Q: The target is a leucine-rich repeat protein from Enterococcus.

Target sequence: MRSIKLPLTFQKKNKNPSKFTINGKKITLIKEGSFGNSRFNGQLTLPKYLQSIGVGAFQGSKFSGTLDISNVTNIESHAFLNSKFSGTLDISNVTNIGGYAFGGSSISTVKNDSLDNNNKTIDKNAIKMADGSYYSIN

Starting minibinder: MKVTLKMDGFVATPTADTVEEIVEDVQKFVNVFKDAAEGDEELVEAFEELFERAEKLVRKLAKEGKLNGVTIEFENAN

Predicted complex (target, then binder):
């Protein structure tokens, strides 16, 4: 397996490059449609500070395995529709999951260790489980 | 063809039959960082240049028959 490193570079040398590093710009949102119908597959590892995943952002992608959304609070409609995620989905820190966000996936278990579900909005069609049922908060 | 893309903890693997499809997916990956850089013209330009270099690399490796299984690690400027 060959690994090739490509550094971010700047055109103007009189600026402080460390001011413009990725660590100074947190990725908090993946926009609507960003990876829609893409050919990405295998494991998806989300950016560390990601909070929100836009409408259809990964719709129709071929990502598989378990999905770690431990830092994500907002998942919009269709975000992972027809993706191939499976296993346990932990929604303990999520406040919103829009319609069909996990439609057509192979999720077998939803984990929710939240102490207060009153501030969660989970659309009744948001998560279709591998057994065909829909997850219902309470 | 599978190419693993990594930057700042974000990891994803485009898999496609053509070099053009791989390049399109590399653009999608880099766009996540360009979107976060919105409002910082110099950083946006830096990511545009990063994509151009990534495209050239992908096409070069494809011509050499060495693209499959490669990991491209995009690095911060230090």
């Amino acid at each position: 397996m060959r690994s090739i490193k490509l550094p971010l570079t700047f055109q103007k040398k009189n600026k402080n490059p460390s001011k413009f590093t990725i660590n100074g710009k947190k990725i908090t949102l993946i926009k609507e449609g960003s990876f829609g119908n893409s050919r990405f597959n295998g494991q998806l590892t989300l950016p560390k500070y990601l909070q929100s995943i836009g409408v259809g952002a990964f719709q129709g992608s071929k990502f598989s395995g378990t999905l770690d959304i431990s830092n994500v609070t907002n998942i919009e409609s269709h975000a992972f529709l027809n993706s191939k995620f499976s296993g346990t989905l932990d929604i303990s820190n999520v406040t919103n999951i829009g319609g069909y966000a996990f439609g057509g996936s192979s999720i077998s278990t939803v984990k929710n260790d939240s102490l207060d579900n009153n501030n969660k909005t989970i659309d009744k069609n948001a998560i279709k489980m591998a057994d065909g049922s829909y997850y219902s908060i309470n | 063809m599978k190419v693993t893309l990594k930057m700042d903890g974000f990891v994803a693997t485009p898999t496609a039959d053509t070099v053009e499809e791989i390049v399109e997916d590399v653009q999608k990956f880099v766009n996540v960082f360009k979107d976060a850089a919105e409002g910082d013209e110099e950083l946006v330009e830096a990511f545009e240049e990063l994509f151009e270099r990534a495209e050239k690399l992908v096409r070069k490796l494809a011509k050499e028959g060495k693209l499959n299984g490669v990991t491209i690690e995009f690095e911060n400027a230090n």

All structures and outcomes here come from computational prediction rather than measurement.

What does M7F do, in the binder's first strand?

A: Predicted binding is about the same. Met7 rests against the target's Ile22, whereas phenylalanine only grazes it, and the binder's Asn76 loses contact with Ile22 too. The starting design remains the template.

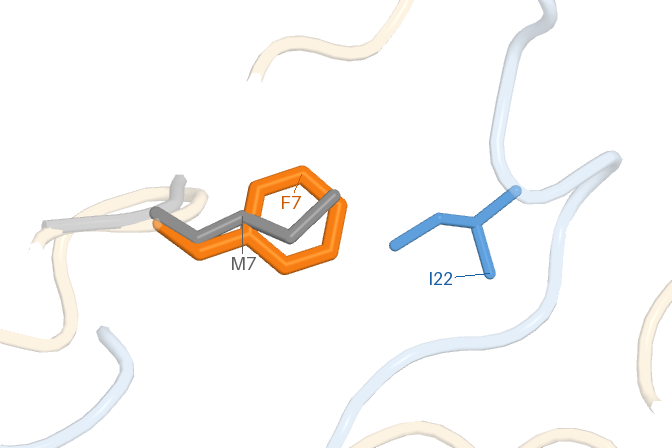
M7F beside the target's Ile22, with the old side chain gray, the new one orange and target residues blue. Dashes in these pictures mark polar contacts in a single prediction; the text goes by what most predictions agree on, which may be fewer bonds.

Q: What about F47P, in the second helix?

A: It comes out level in the prediction and is not kept. Phe47 lies against the target's Leu8 and Ile22, while proline makes no lasting contact. The binder's Ala46 also leaves Leu8, but its Phe33 reaches that residue, which may compensate.

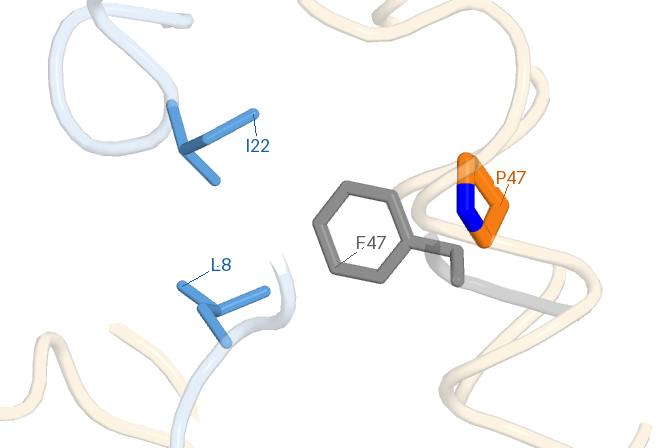
F47P with the target's Leu8 and Ile22.

Q: And D8E, in the loop after the first strand?

A: No real change in binding is predicted, so the template stays. Asp8 brushes the target's Asn23. Glutamate, with the same charge and one more carbon, reaches the target's Ile22 instead.

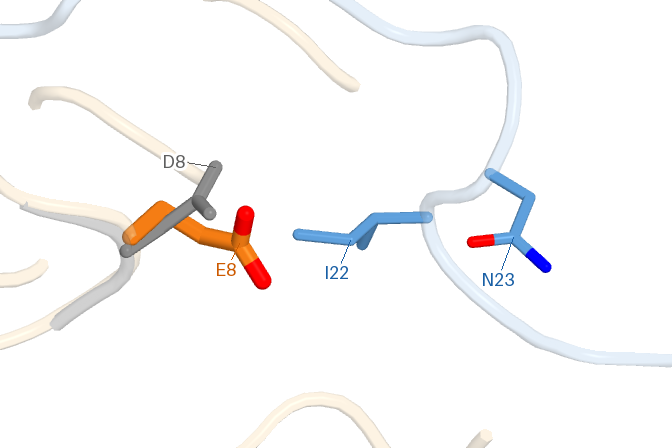
D8E with the target's Ile22 and Asn23.

Q: How does D8Y fare?

A: It is predicted to bind about as well and is set aside. Where aspartate skims the target's Asn23, the ring spreads across its Lys19, Phe20, Thr21 and Ile22. Possibly offsetting this, the binder's Glu75 loses a backbone hydrogen bond to the target's Leu6, and its Asn76 leaves Ile22.

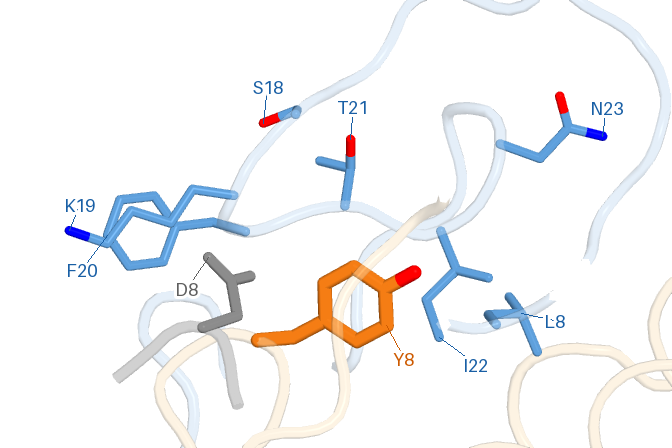
D8Y with the target's Lys19 through Asn23 and neighbors.

Q: What happens with K28S, in the first helix?

A: This replacement is predicted to impair binding and is dropped. Lys28 leans on the target's Phe35, which serine hardly reaches. Lysine's long hydrocarbon stem probably supplies nonpolar cover for that ring.

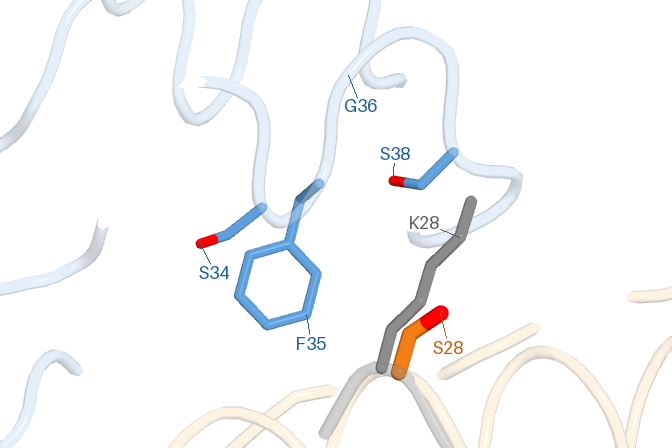
K28S with the target's Ser34, Phe35, Gly36 and Ser38.

Q: And F10V, in the second strand?

A: It comes out behind in the prediction, leaving the template unchanged. The binder's Phe10 touches the target's Phe35 and Pro47, but valine retains only Pro47. The binder's Val11 also loses its backbone hydrogen bond to the target's Thr45, suggesting looser strand pairing, while its Lys28 leaves Phe35 and its Asn76 leaves Ile22.

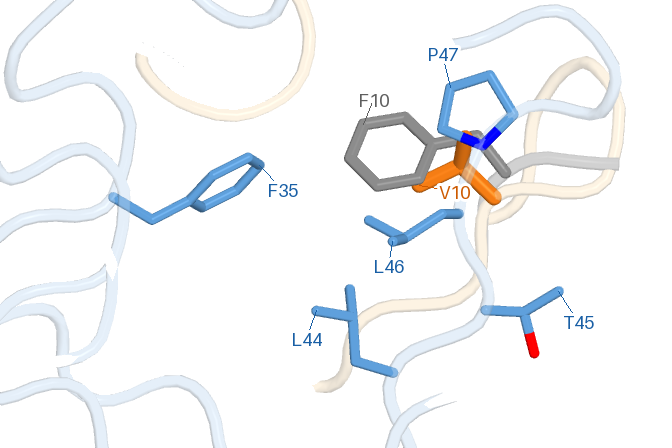
F10V with the target's Phe35 and Leu44 through Pro47.

Q: What does F10Q do there?

A: It is predicted to bind worse and is also discarded. Glutamine likewise holds the target's Pro47 but not Phe35. The binder's Val11 loses both its hydrogen bond and its packing with the target's Thr45, and its Ala12 leaves the target's Phe63. A polar amide may suit these nonpolar surroundings poorly.

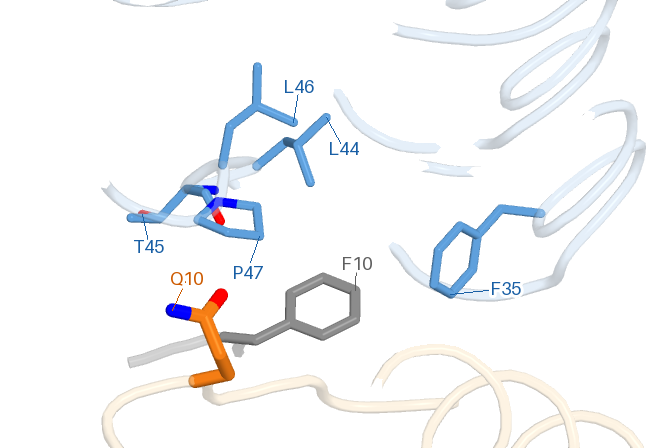
F10Q with the target's Phe35 and Leu44 through Pro47.

Q: How about I72V, in the third strand?

A: The prediction hardly moves, and neither does the template. Isoleucine and valine both meet the target's Leu6, so the extra carbon seems dispensable.

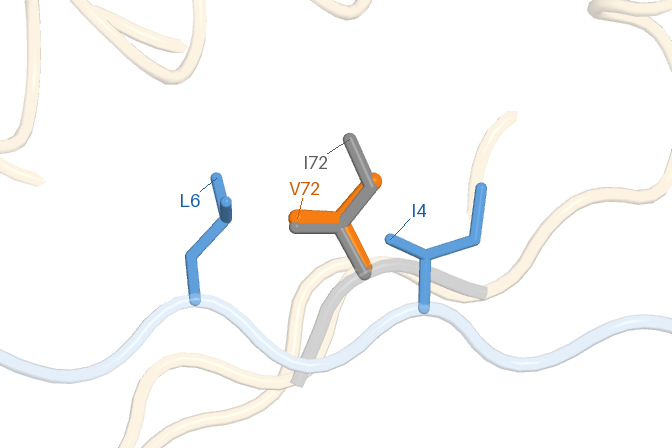
I72V with the target's Ile4 and Leu6.

Q: What comes of N76W, in the tail?

A: Binding is predicted to stay similar, and asparagine is retained. Asn76 touches the target's Ile22, and tryptophan adds its Leu8. The binder's Asp40 gains a salt bridge with the target's Lys12, but its Phe47 loses Ile22, so the changes may cancel.

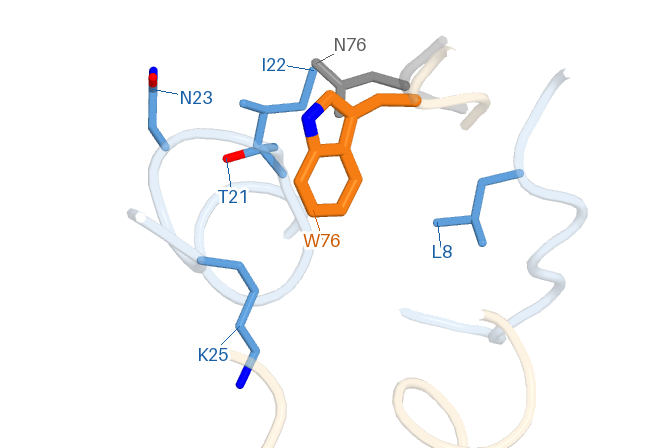
N76W with the target's Leu8, Ile22 and neighbors.

Q: And P14V, in the second strand?

A: It is predicted to improve binding greatly and becomes the template. Pro14 contacts the target's Phe40, whereas valine engages both Arg39 and Phe40, and the binder's Asp25 now reaches the target's Ser38. Proline constrains the backbone and lacks an amide hydrogen, while valine favors strands. A better-formed strand with wider nonpolar contact is a plausible reason.

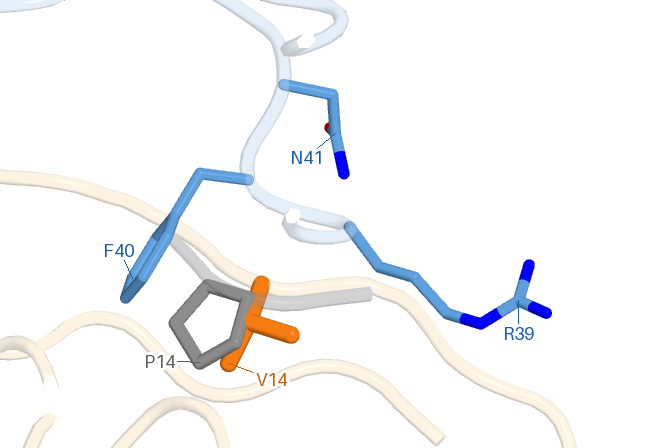
P14V with the target's Arg39, Phe40 and Asn41.

Q: What does A77E do, in the tail?

A: It ties with the new template in the prediction and is not adopted. Ala77 forms a backbone hydrogen bond with the target's Leu8, while glutamate just skims its Phe20 and Thr21. Elsewhere, the binder's Leu61 gains contact with the target's Ile4.

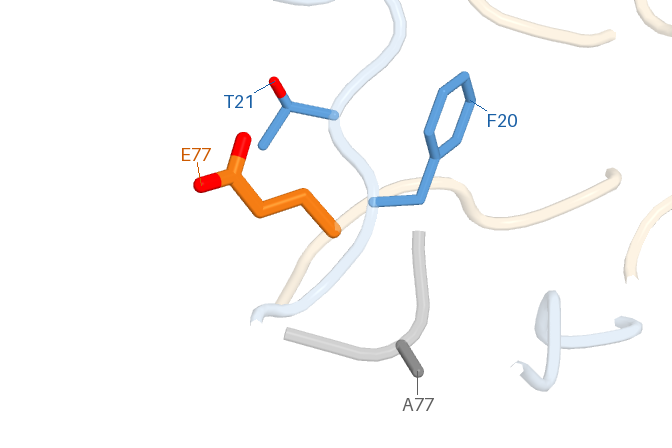
A77E with the target's Phe20 and Thr21, the old binder overlaid on the new pose.

Q: And A16S, in the second strand?

A: Predicted binding is essentially unchanged, so alanine stays. Ala16 sits against the target's Arg39, which serine touches only lightly. The binder's Val32 picks up the target's Ile27, while its Leu57 loses the target's Leu6.

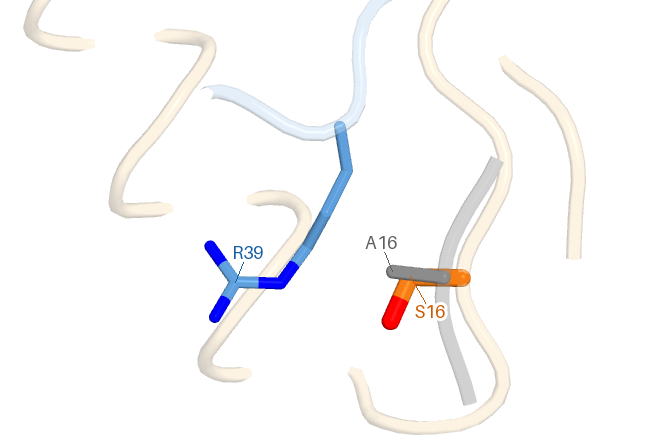
A16S with the target's Arg39.

Q: How does V14D compare?

A: It is predicted to bind worse, so valine is kept. Aspartate retains the target's Phe40 but loses Arg39, despite their opposite charges. The binder's Asp25 and Leu43 leave the target's Ser38 and Phe20 respectively, though some contacts form elsewhere. Aspartate is a poor strand former, and its charge is probably unwelcome beside the Phe40 ring.

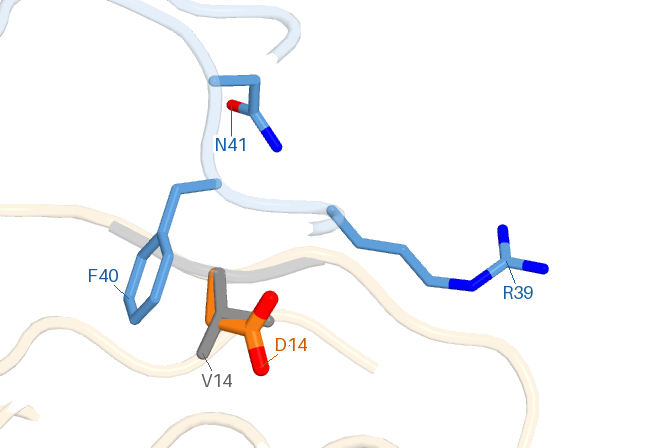
V14D with the target's Arg39, Phe40 and Asn41.

Q: What about A54M, in the second helix?

A: This round is a draw in the prediction, and the template stands. Alanine and methionine both merely graze the target's Leu6. Nearby contacts reshuffle: the binder's Ala46 and Phe47 lose the target's Leu8, for example, while its Met7 gains it.

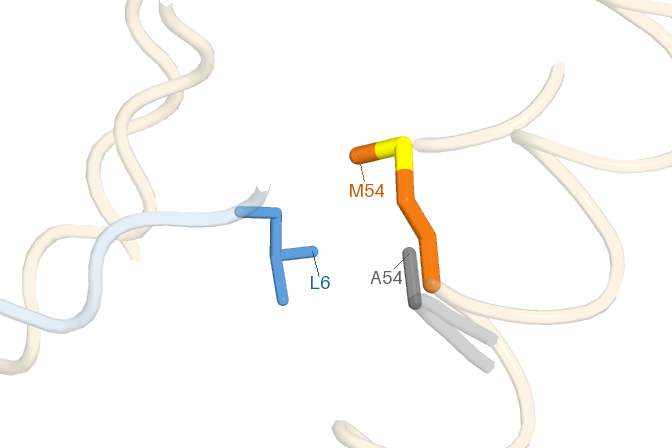
A54M with the target's Leu6.

Q: And F10L, in the second strand?

A: It comes out ahead in the prediction and joins P14V in the template. Leucine keeps the target's Pro47 and gives up Phe35, just as valine and glutamine do, so losing Phe35 cannot alone explain their setbacks. Unlike them, it preserves the backbone hydrogen bond between the binder's Val11 and the target's Thr45. The binder's Glu49 also gains a hydrogen bond to the target's Gln11, while its Thr15 loses a backbone bond to the target's Arg39.

Leucine may fit without disturbing the strand pairing at Thr45. However, the other two replacements are made on a template with Pro14, so the comparison is imperfect.

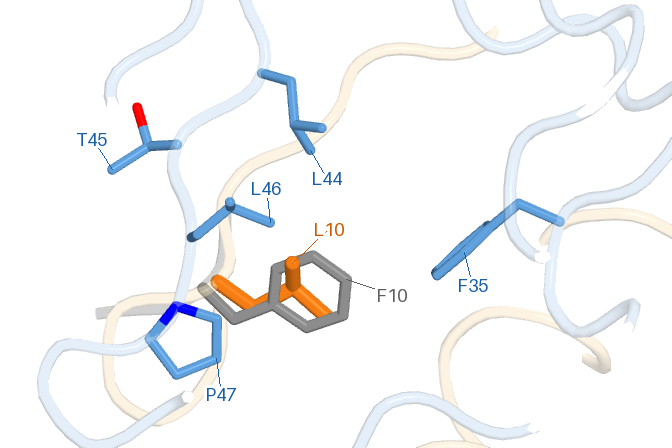
F10L with the target's Phe35 and Leu44 through Pro47.

Q: What does M7F do on this template?

A: Again it has little predicted effect and is left out. Met7 now only brushes the target's Ile22, and phenylalanine has no stable partner, although the binder's Glu75 gains contact with the target's Pro7.

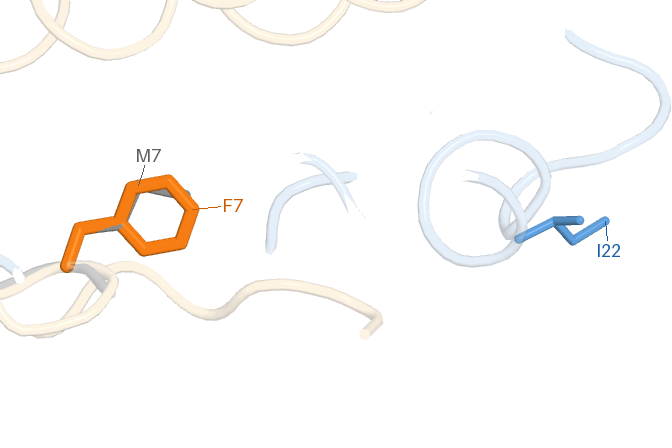
M7F with the target's Ile22.

Q: And Q27R, in the first helix?

A: It is predicted to bind much the same and is not carried forward. Neither glutamine nor arginine makes sustained contact with the target, so the added charge appears to have no partner there.

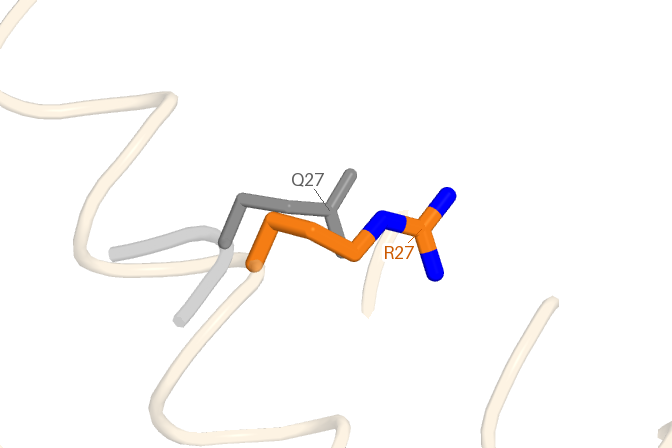
Q27R, with no target residue close enough to draw.

Q: How does F47M fare, in the second helix?

A: It comes out even in the prediction, so phenylalanine remains. Methionine keeps the target's Leu8 and trades Ile22 for Phe20, one nonpolar partner for another. The binder's Ala46 and Ala77 gain the target's Phe20 and Lys19 respectively, while its Leu43 loses the target's Phe10.

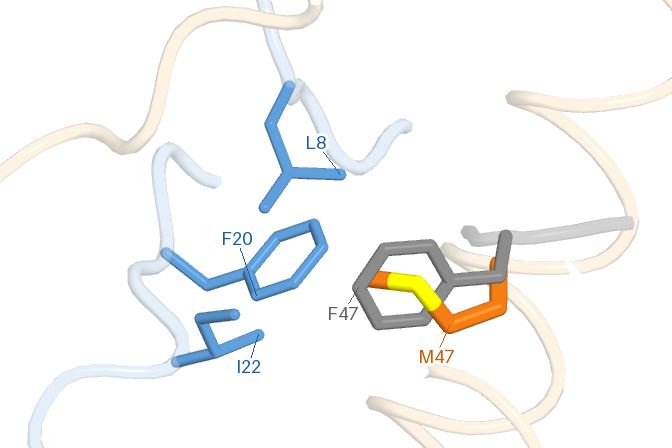
F47M with the target's Leu8, Phe20 and Ile22.

Q: Which design is best overall?

A: The one carrying F10L/P14V. It is predicted to bind far better than the starting design, and its modelled interface is confident.

Final sequence: MKVTLKMDGLVATVTADTVEEIVEDVQKFVNVFKDAAEGDEELVEAFEELFERAEKLVRKLAKEGKLNGVTIEFENAN

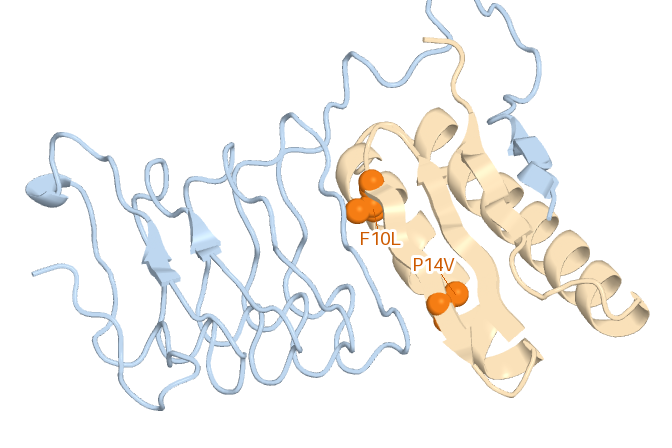
The final complex, with the target pale blue, the binder pale orange and the changed side chains as orange spheres.

Q: What does this target want from a binder?

A: The predictions favor backbone pairing at two sites. The binder's Val11 and Thr13 bond to the target's Thr45 and Asn41, and its Thr71, Glu73 and Glu75 run along the target's Arg2 to Leu8. Between them, the binder's helices cover nonpolar target residues including Leu6, Leu8, Ile22 and Phe35. Salt bridges join the binder's Glu21, Glu42 and Glu75 to the target's Arg39, Lys15 and Lys5, though no round tests them directly.

Three binder positions stand out. At 14, the predictions favor a nonpolar strand former, valine, against the target's Arg39 and Phe40, and disfavor proline and aspartate. At 10, they favor leucine beside the target's Pro47, with valine and glutamine best avoided. At 28, they favor a side chain long enough to cover the target's Phe35, lysine rather than serine. The replacements tried at binder positions 7, 8, 16, 27, 47, 54, 72, 76 and 77 make little predicted difference, even when they add contacts.